# Redesigning a nanobody against cobyrinic acid ac-diamide synthase

Target, cobyrinic acid ac-diamide synthase: MIVTVAGFKGGVAKTTSAVHLAAYLQRLAPTLLVDGDANRSASLWASHEGLPFTVVPEAQAMKYARQFEHIVIDTGARPSGDELRDLVGGCDLLVLLTNPEAMSLDALLQTTEALQNLGGQYRILLTLVPPSPSREGEEARALLEAESLPVMRAAIRQTSAFRHASAQGVPVYGLKGSRSAKLAWLDYERAAQEIVAAIQEKA

Starting binder, a nanobody: QVQLVESGGGLVRTGGSLRLSCAASGSVFRLMIMKWYRQAPGLQREWIATIYRFLPPRYASSVEGRFTGSRENEETVYLYLNNLEPEDTAVYYCEVRILFSGKSYWGQGTQVTVSS

Here is the predicted structure of the unmutated complex.
């Protein structure tokens, strides 16, 4: 499977999502994470040698791609126009990330207008969902559903556990003695299961 | 490190057909978007087709209905040129665009000549 992770604003947990999706897919078959981010965030995470999958920069991806069943692409650019069409046409599923903030949702909605008639596969994953008593997560979901957009049932809650996991160079389940880390992994496990199911339904 | 080889060009009469191929050596085609262009003498290079893995091919209006693109395997893409006309005379190029970087590689081209 080739899965591309994209975001249209900073602060949507793009690299965190790519890392945890790759960690899930690695349990199924050999998985490569391609780091396309300008800041090399996935490569920095991998530098501690605590990730169960291979990470390469985009310049090296073609050298390694034959060795891996699954490829996760952490995109460096906010996709538009022809770039978006190429991403949708070139991968099994495009995962579009948004947080519940109005500016992030607006950027996503402009992009999904371009996607409506392409016939390609994409899903929207809500990330950085604030805890109760905030209703921002529920309101964001309602907005996306009202637009008939393919928002995933899974969502990723906001937690400092992801920052701690990044600092240690491990997936979030690699943090010992943390309830929030266990819940954070459960969120990505549910998201990854939904992504795999979506790809299999279209096969 | 990606090298492209176009082939299948030649001389054909009006109404004839040709099959062009583009082979990408040392690569995994599943990470690539393949595009076809042509350049007639004295004209700018013209986009004519894009071949996707998971979307239908797209064509320029000048060739739609006459040209058909297809993927053979992980390394090779075809362009079928049907009902050729003298104005289809050009050098035909393939471009490979790397999915995640947008970096492009170009072949040397293959000549198509359509005679009356």
């Amino acid at each position: 499977m080739i899965v591309t992770v994209a975001g249209f604003k900073g602060g949507v947990a793009k690299t965190t999502s790519a890392v945890h999706l790759a960690a899930y897919l690695q349990r199924l078959a050999p998985t490569l994470l391609v780091d396309g981010d300008a800041n090399r965030s996935a490569s920095l995470w991998a530098s501690h040698e605590g990730l169960p999958f291979t990470v390469v920069p985009e310049a090296q991806a073609m050298k390694y791609a034959r060795q891996f069943e699954h490829i996760v692409i952490d995109t460096g650019a906010r996709p538009s126009g022809d770039e978006l069409r190429d991403l949708v046409g070139g991968c099994d599923l495009l995962v579009l990330l948004t947080n519940p903030e109005a500016m992030s949702l607006d950027a996503l909605l402009q992009t999904t207008e371009a996607l409506q008639n392409l016939g390609g596969q994409y899903r929207i994953l809500l990330t950085l969902v604030p805890p109760s008593p905030s209703r921002e997560g529920e309101e964001a979901r309602a907005l996306l559903e009202a637009e008939s957009l393919p928002v995933m049932r899974a969502a990723i809650r906001q937690t400092s556990a992801f920052r701690h996991a990044s600092a240690q160079g491990v997936p979030v389940y690699g943090l010992k003695g943390s309830r929030s880390a266990k819940l954070a992994w459960l969120d990505y496990e549910r998201a990854a299961q939904e992504i795999v199911a979506a790809i299999q339904e279209k096969a | 490190q990606v090298q492209l080889v176009e082939s299948g060009g030649g001389l054909v009469r009006t109404g004839g057909s040709l099959r062009l191929s583009c082979a990408a050596s040392g690569s995994v085609f599943r990470l690539m978007i393949m595009k076809w262009y042509r350049q007639a003498p004295g004209l700018q290079r013209e986009w004519i087709a894009t071949i996707y893995r998971f979307l239908p091919p797209r064509y320029a209006s000048s060739v739609e209905g006459r040209f058909t693109g297809s993927r053979e395997n992980e390394e090779t893409v075809y362009l079928y040129l049907n009902n050729l006309e003298p104005e289809d005379t050009a050098v035909y190029y393939c471009e490979v665009r790397i999915l995640f970087s947008g970096k492009s590689y170009w072949g040397q081209g293959t000549q198509v000549t359509v005679s009356s």

No laboratory binding data stand behind these pages: structures and outcomes alike are computed. Residues are numbered sequentially along each chain.

## S27P, Y52F, F100L

Tell me what S27P, Y52F and F100L together do to affinity for the target.

Result: They are predicted to lower it. In the starting design, the backbone of S27 (CDR1) hydrogen-bonds to target R66, Y52 (CDR2) lies against target R85, D86 and G89, and F100 (CDR3) sits among target V34, E58, A61 and I73. The mutant cannot be placed on the target with confidence, so its contacts cannot show which change does the harm. The starting design stays the best.

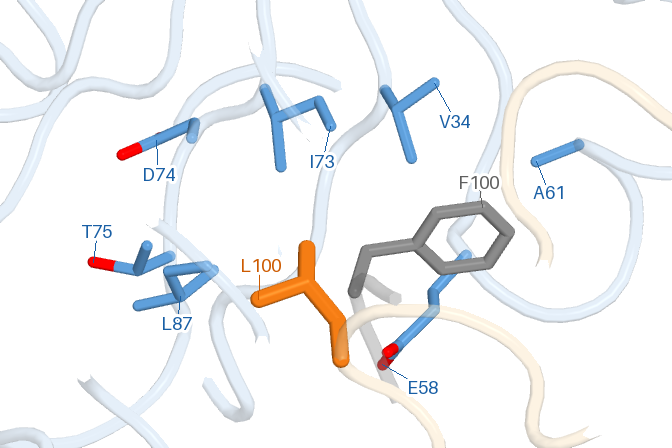
F100L, with the old side chain in gray, the new one in orange and target residues including V34, E58, A61 and I73 in blue. The close-ups each come from a single predicted structure, whose polar contacts are dashed; the discussion ignores those that don't recur across predictions.

## V28A, M34P, I98M

What is the expected affinity change for the V28A, M34P, I98M mutant?

Result: A large increase. V28 (CDR1) packs against target M62, A65 and R66; A28 only grazes M62 and R66. Position 34 (CDR1) has no steady target contact before or after, and M98 (CDR3) stays on target M62, as I98 did. Elsewhere, L55 reaches target Q121, and the backbones of L99 and F100 hydrogen-bond to target T75, while S101 leaves target E58. Those new contacts may help, but the changed positions themselves do not explain so large a gain. All three changes are carried forward.

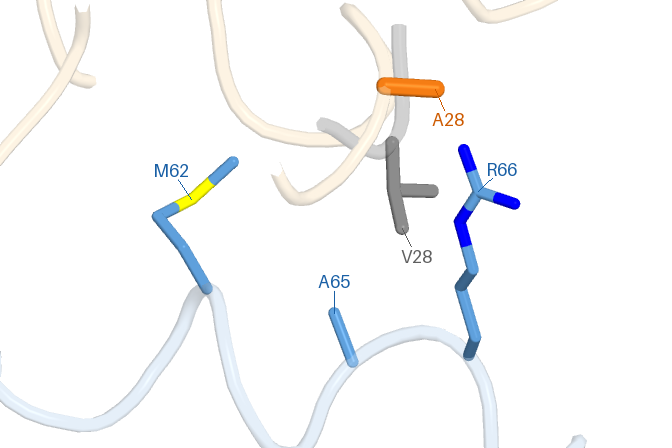
V28A, shown with target residues M62, A65 and R66.

## I33L, L55G

If I33L and L55G were the only differences from the best design so far, would binding remain the same?

Result: No, it would be expected to weaken greatly. L33 (CDR1) still packs on target D86. L55 (CDR2) covers target V88, G89 and Q121, but G55 has no steady contact. Nearby, Y52 loses target D86 and F54 loses its packing on target G89 and G90, though R53 gains target I2 and G90. Glycine has no side chain to pack with, which probably contributes; I33L is not tested separately. Neither change is kept.

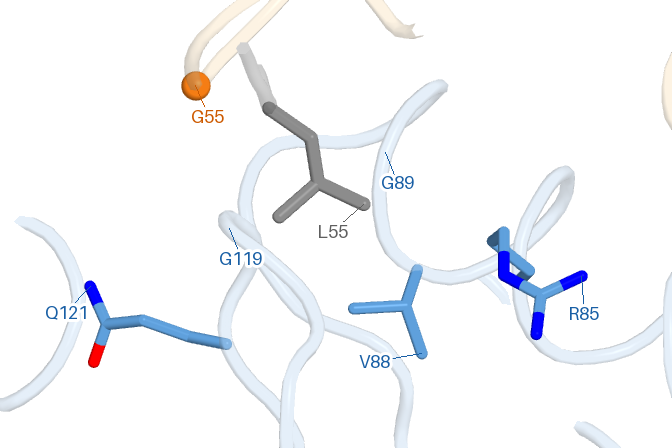
L55G, shown with target residues R85, V88, G89, G119 and Q121.

## R53Q, L55A

Tell me what R53Q and L55A do to affinity for the target.

Result: They are predicted to leave it about unchanged. Q53 (CDR2) keeps the backbone-to-backbone hydrogen bond with target G89 that R53 makes. A55 touches target G89 and Q121 only lightly and gives up V88. F54 gains target I2, while the backbones of L99 and F100 lose target T75. Since the bond at position 53 runs through the backbone, the arginine side chain may matter little there. The best design so far stands.

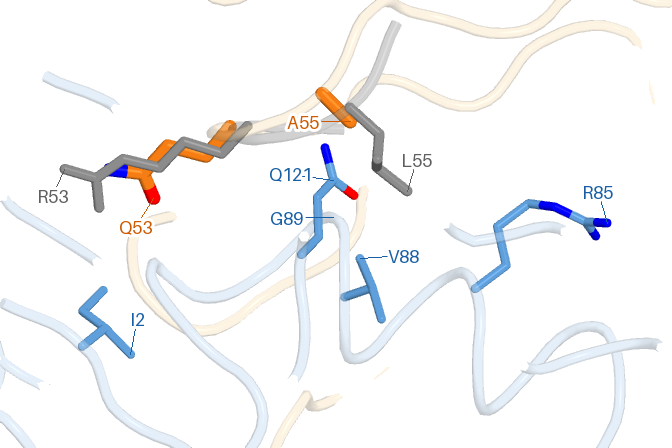
L55A and R53Q, shown with target residues I2, R85, V88, G89 and Q121.

## T50Y, R97T

What is the expected affinity change for the T50Y, R97T mutant?

Result: A decrease. At position 50 (CDR2) a light touch moves from target D86 to target D82. R97 (CDR3) forms a salt bridge with target E83; T97 merely brushes target D86. The S27 backbone gains a hydrogen bond to target R66, but L55 loses target Q121 and S101 loses its hydrogen bond to target E58. Threonine carries no charge to offer this acidic patch, a likely part of the loss, though T50Y may share the blame. Neither change is adopted.

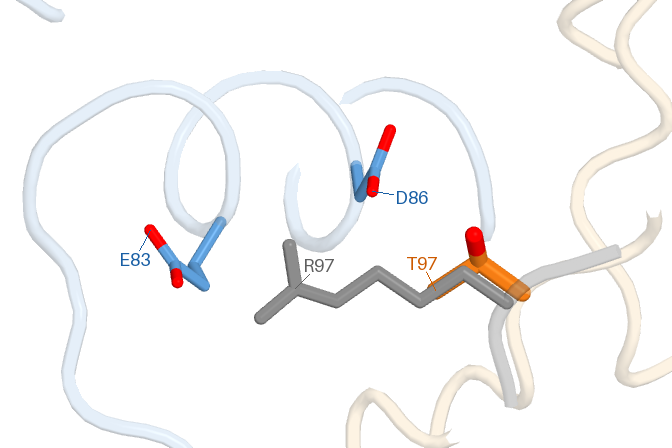
R97T, shown with target residues E83 and D86.

## I33V, R53Q, K103R

If I33V, R53Q and K103R were the only differences from the best design so far, would binding remain the same?

Result: Yes, it would be expected to stay about the same. V33 (CDR1) still packs on target D86, and Q53 (CDR2) keeps its backbone bond to target G89. Position 103 (CDR3) has no steady target contact with either residue. The one loss is L55's packing on target Q121. Valine is slightly smaller than isoleucine but just as nonpolar, which may be why the contact survives. The best design so far is unchanged.

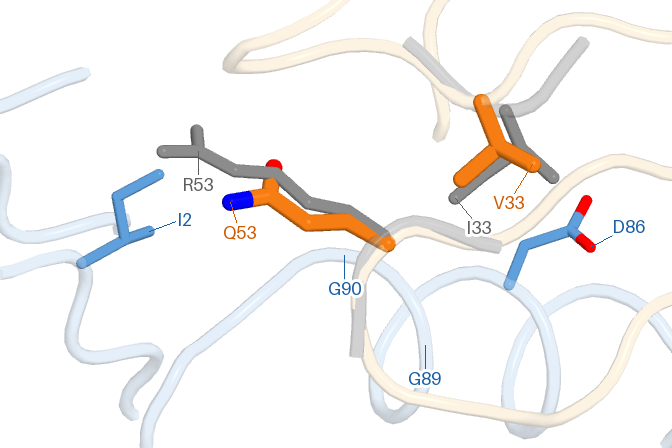
I33V and R53Q, shown with target residues I2, D86, G89 and G90.

## S27W, M98F

Tell me what S27W and M98F do to affinity for the target.

Result: They are predicted to lower it. W27 (CDR1) stays on target M62, as S27 does, and F98 (CDR3) keeps M62 while adding target E58. The losses fall elsewhere: L55 leaves target Q121, the L99 backbone drops its hydrogen bond to target T75, and F100 leaves target A61. The two bulky aromatic rings may disturb their neighbours, but the pair is not separated. Both changes are dropped.

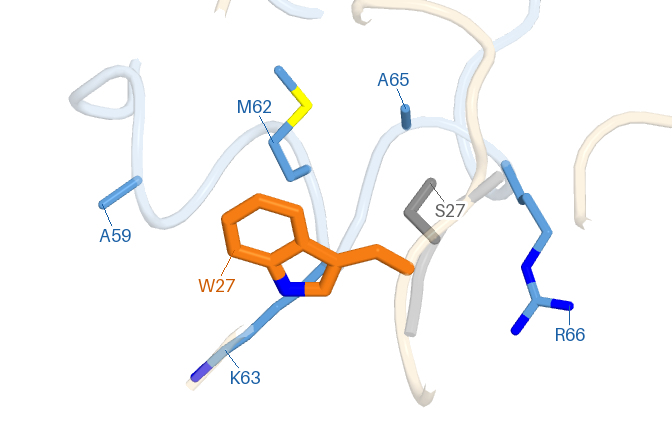
S27W, shown with target residues A59, M62, K63, A65 and R66.

## L31V, I33R, L99F

What is the expected affinity change for the L31V, I33R, L99F mutant?

Result: A large decrease. L31 (CDR1) packs on target M62, A65 and I71, whereas V31 touches them, and I2, only lightly. R33 (CDR1) gains a salt bridge with target D86, but K35 loses its own to the same residue. F99 (CDR3) holds target I73 and adds E58, yet gives up G90 and the backbone hydrogen bond to T75. V2 and A28 gain target M62, while L55 loses Q121 and F100 loses V34. The new arginine seems to replace K35's charge pairing rather than add to it. Nothing is carried forward.

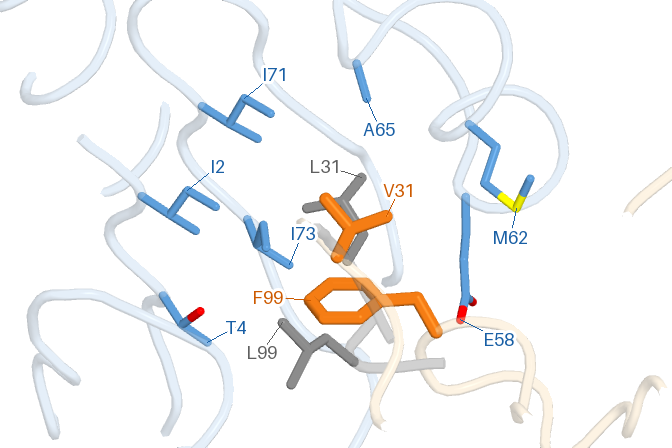
L99F and L31V, shown with target residues I2, T4, E58, M62, A65, I71 and I73.

## S27N, F54P, L99E

If S27N, F54P and L99E were the only differences from the best design so far, would binding remain the same?

Result: No, it would be expected to weaken greatly. N27 (CDR1) only skims target M62 and R66. P54 (CDR2) keeps target G89 and gains Q121, but loses the backbone bond to G89 and the packing on G90, C91 and D92. E99 (CDR3) swaps target I73, G90 and T75 for D86. F100 also loses target V34, A61 and T75, despite new contacts from I33 to G90 and from R53 to C91 and D92. Glutamate beside D86 sets two negative charges close together, a probable penalty, though the three changes are not isolated. The best design so far stays.

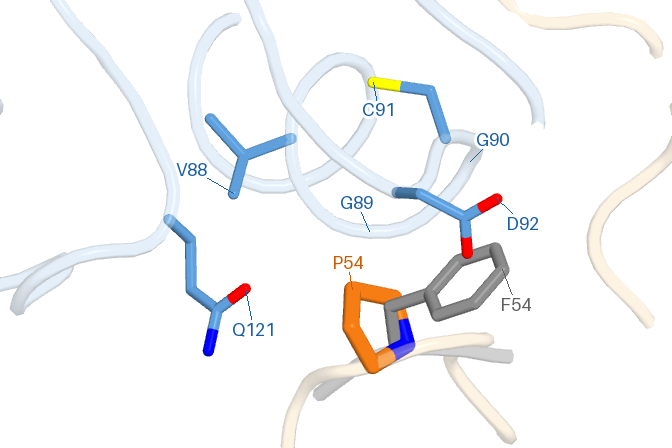
F54P, shown with target residues V88, G89, G90, C91, D92 and Q121.

## L31I, K103P

Tell me what L31I and K103P do to affinity for the target.

Result: They are predicted to leave it about unchanged. I31 (CDR1) keeps target M62 and A65 and trades I71 for A61. Position 103 (CDR3) still makes no steady contact. Around them, V2 gains target M62, M98 gains E58 and R58 gains a salt bridge with D82, while R30 loses I2, L55 loses Q121 and E75 loses its salt bridge with R66. Isoleucine matches leucine in size and polarity, which fits the even result. The changes are not adopted.

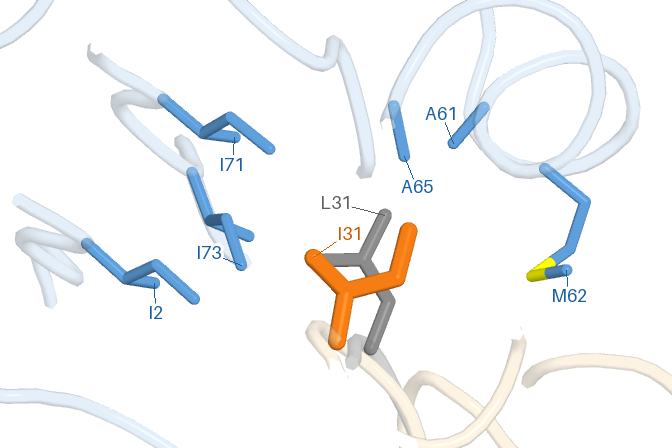
L31I, shown with target residues I2, A61, M62, A65, I71 and I73.

## Y52R, L55S

What is the expected affinity change for the Y52R, L55S mutant?

Result: A large decrease. Y52 (CDR2) packs on target R85, D86 and G89 and hydrogen-bonds to D86; L55 (CDR2) packs on target V88, G89 and Q121. With both replaced, the model gives no trustworthy placement, so the new contacts are unknown. Serine is smaller and more polar than leucine, which may hurt, but the two effects cannot be told apart. Neither change is kept.

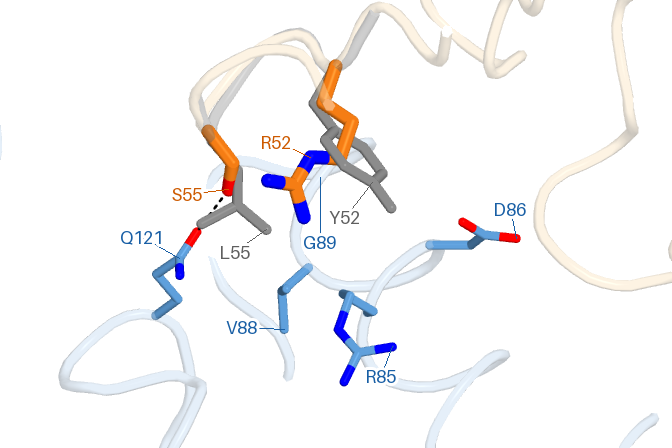
Y52R and L55S, shown with target residues R85, D86, V88, G89 and Q121.

## Y52L, L55N, L99Y

If Y52L, L55N and L99Y were the only differences from the best design so far, would binding remain the same?

Result: No, it would be expected to weaken greatly. L52 (CDR2) only grazes target G89, and N55 (CDR2) exchanges its packing for a hydrogen bond to target Q121. Y99 (CDR3) finds target I2, T4, L87 and C91 and keeps G90, but loses I73 and T75. M98 gains target E58, while F100 loses A61 and its bonds to T75 and G76. Leucine cannot replace tyrosine's hydrogen bond to target D86, one likely cost among several. The best design so far holds.

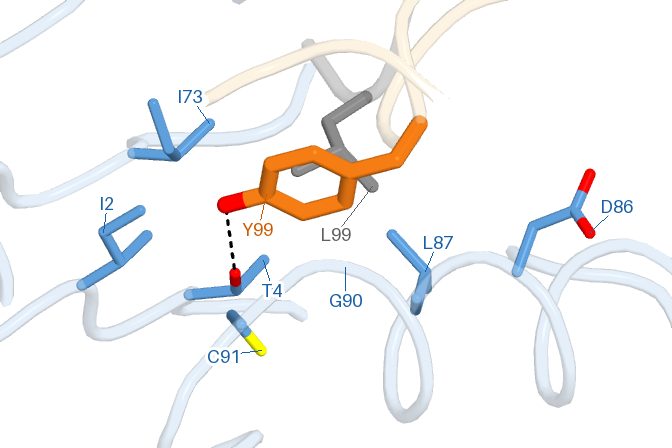
L99Y, shown with target residues I2, T4, I73, D86, L87, G90 and C91.

## R30G, S101T

Tell me what R30G and S101T do to affinity for the target.

Result: They are predicted to leave it about unchanged. The R30 side chain (CDR1) packs on target I2 and I71 and hydrogen-bonds to the backbone of A65, F68 and E69; G30 just touches I2. T101 (CDR3) brushes target E58, where S101 hydrogen-bonds. L31 loses target A65, L55 loses Q121 and L99 loses I73, but I33 gains G90, M98 gains E58 and the L99 backbone bonds to E58. These gains may offset the losses, though the contacts alone do not settle it. Neither change is carried forward.

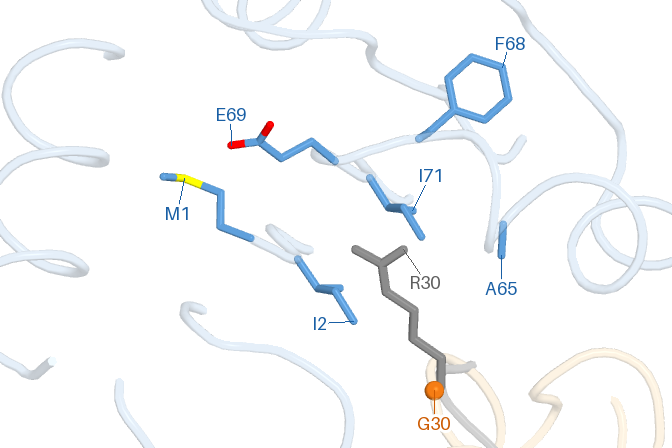
R30G, shown with target residues M1, I2, A65, F68, E69 and I71.

## M32G, I33V

What is the expected affinity change for the M32G, I33V mutant?

Result: A large increase. M32 (CDR1) packs on target M62, and G32 makes no steady contact. V33 (CDR1) stays on target D86. S27 gains a hydrogen bond to target R66, while the F100 backbone loses T75 and S101 loses E58. The contacts do not account for the size of the gain. I33V is about neutral in an earlier mutant alongside two other changes, which hints that M32G matters more, without proving it. Both changes are carried forward.

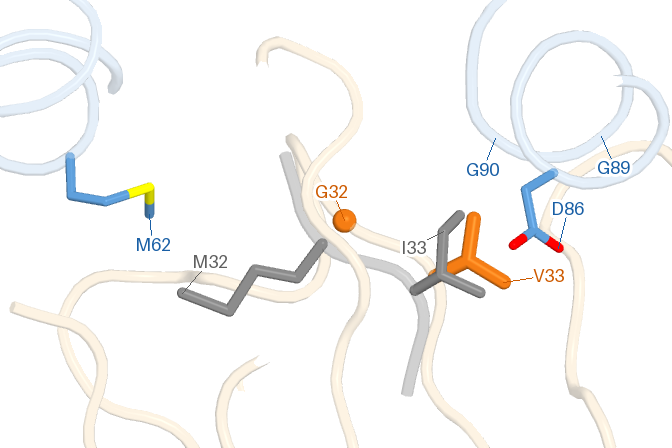
I33V and M32G, shown with target residues M62, D86, G89 and G90.

## L31F, F100N

If L31F and F100N were the only differences from the best design so far, would binding remain the same?

Result: No, it would be expected to decrease. F31 (CDR1) adds target V34 and A61 but loses I2. N100 (CDR3) keeps target V34, E58 and the backbone bond to G76, gains I73 and loses A61. V2 gains target M62, R30 trades I2 for A65 and M98 gains E58, while S27 loses R66 and the L99 backbone loses T75. Asparagine is polar in a largely nonpolar setting, a plausible handicap, but L31F is not ruled out. Neither change is kept.

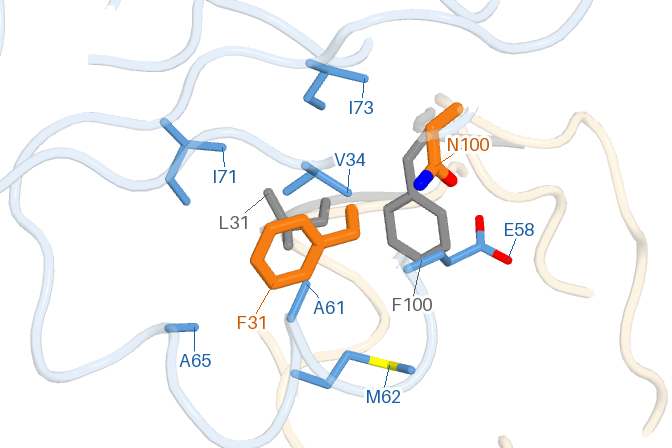
F100N and L31F, shown with target residues V34, E58, A61, M62, A65, I71 and I73.

## The best design overall

The best design carries V28A, M32G, I33V, M34P and I98M, and its predicted affinity is far higher than that of the starting design.

Final binder: QVQLVESGGGLVRTGGSLRLSCAASGSAFRLGVPKWYRQAPGLQREWIATIYRFLPPRYASSVEGRFTGSRENEETVYLYLNNLEPEDTAVYYCEVRMLFSGKSYWGQGTQVTVSS

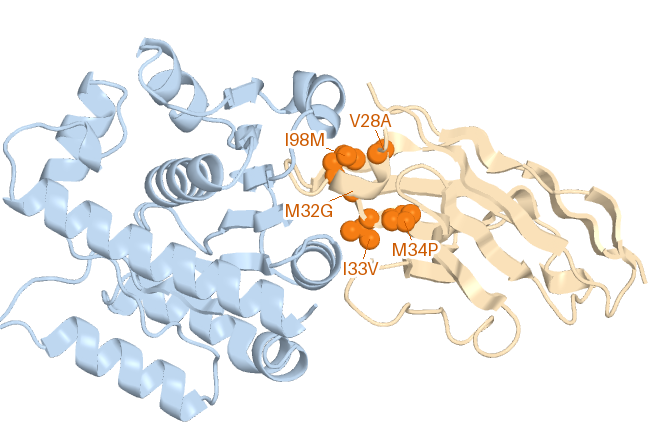
The whole final complex, with the target in pale blue, the binder in pale orange and the side chains that differ from the start as orange spheres.

## What this target wants from a binder

The predictions favor a CDR2 that lies along target R85 to D92. Tyrosine at 52 is the safest choice: phenylalanine, arginine and leucine all appear in weaker mutants, though always with other changes. Position 53 tolerates glutamine, since its backbone makes the contact. Keep F54, as proline appears only in a much weaker mutant. Position 55 suits a nonpolar side chain: alanine is tolerated beside R53Q, while glycine, serine and asparagine all sit in much weaker mutants.

The target's acidic residues favor positive charge from the binder. In the final model K35 and R97 pair with target D86, R58 with D82 and K103 with E58, while binder E75 answers target R66. Position 103 looks flexible, however, as arginine and proline there are about neutral in company.

In CDR1, leucine or isoleucine suits position 31 and a small nonpolar residue suits 33. In CDR3, L99 and F100 face a mostly nonpolar surface, and every replacement tried there comes in a weaker mutant. Avoid above all a negative charge at 99, near target D86. Finally, more contact is not always better: V28A and M32G both shed contacts within mutants predicted to bind far more tightly.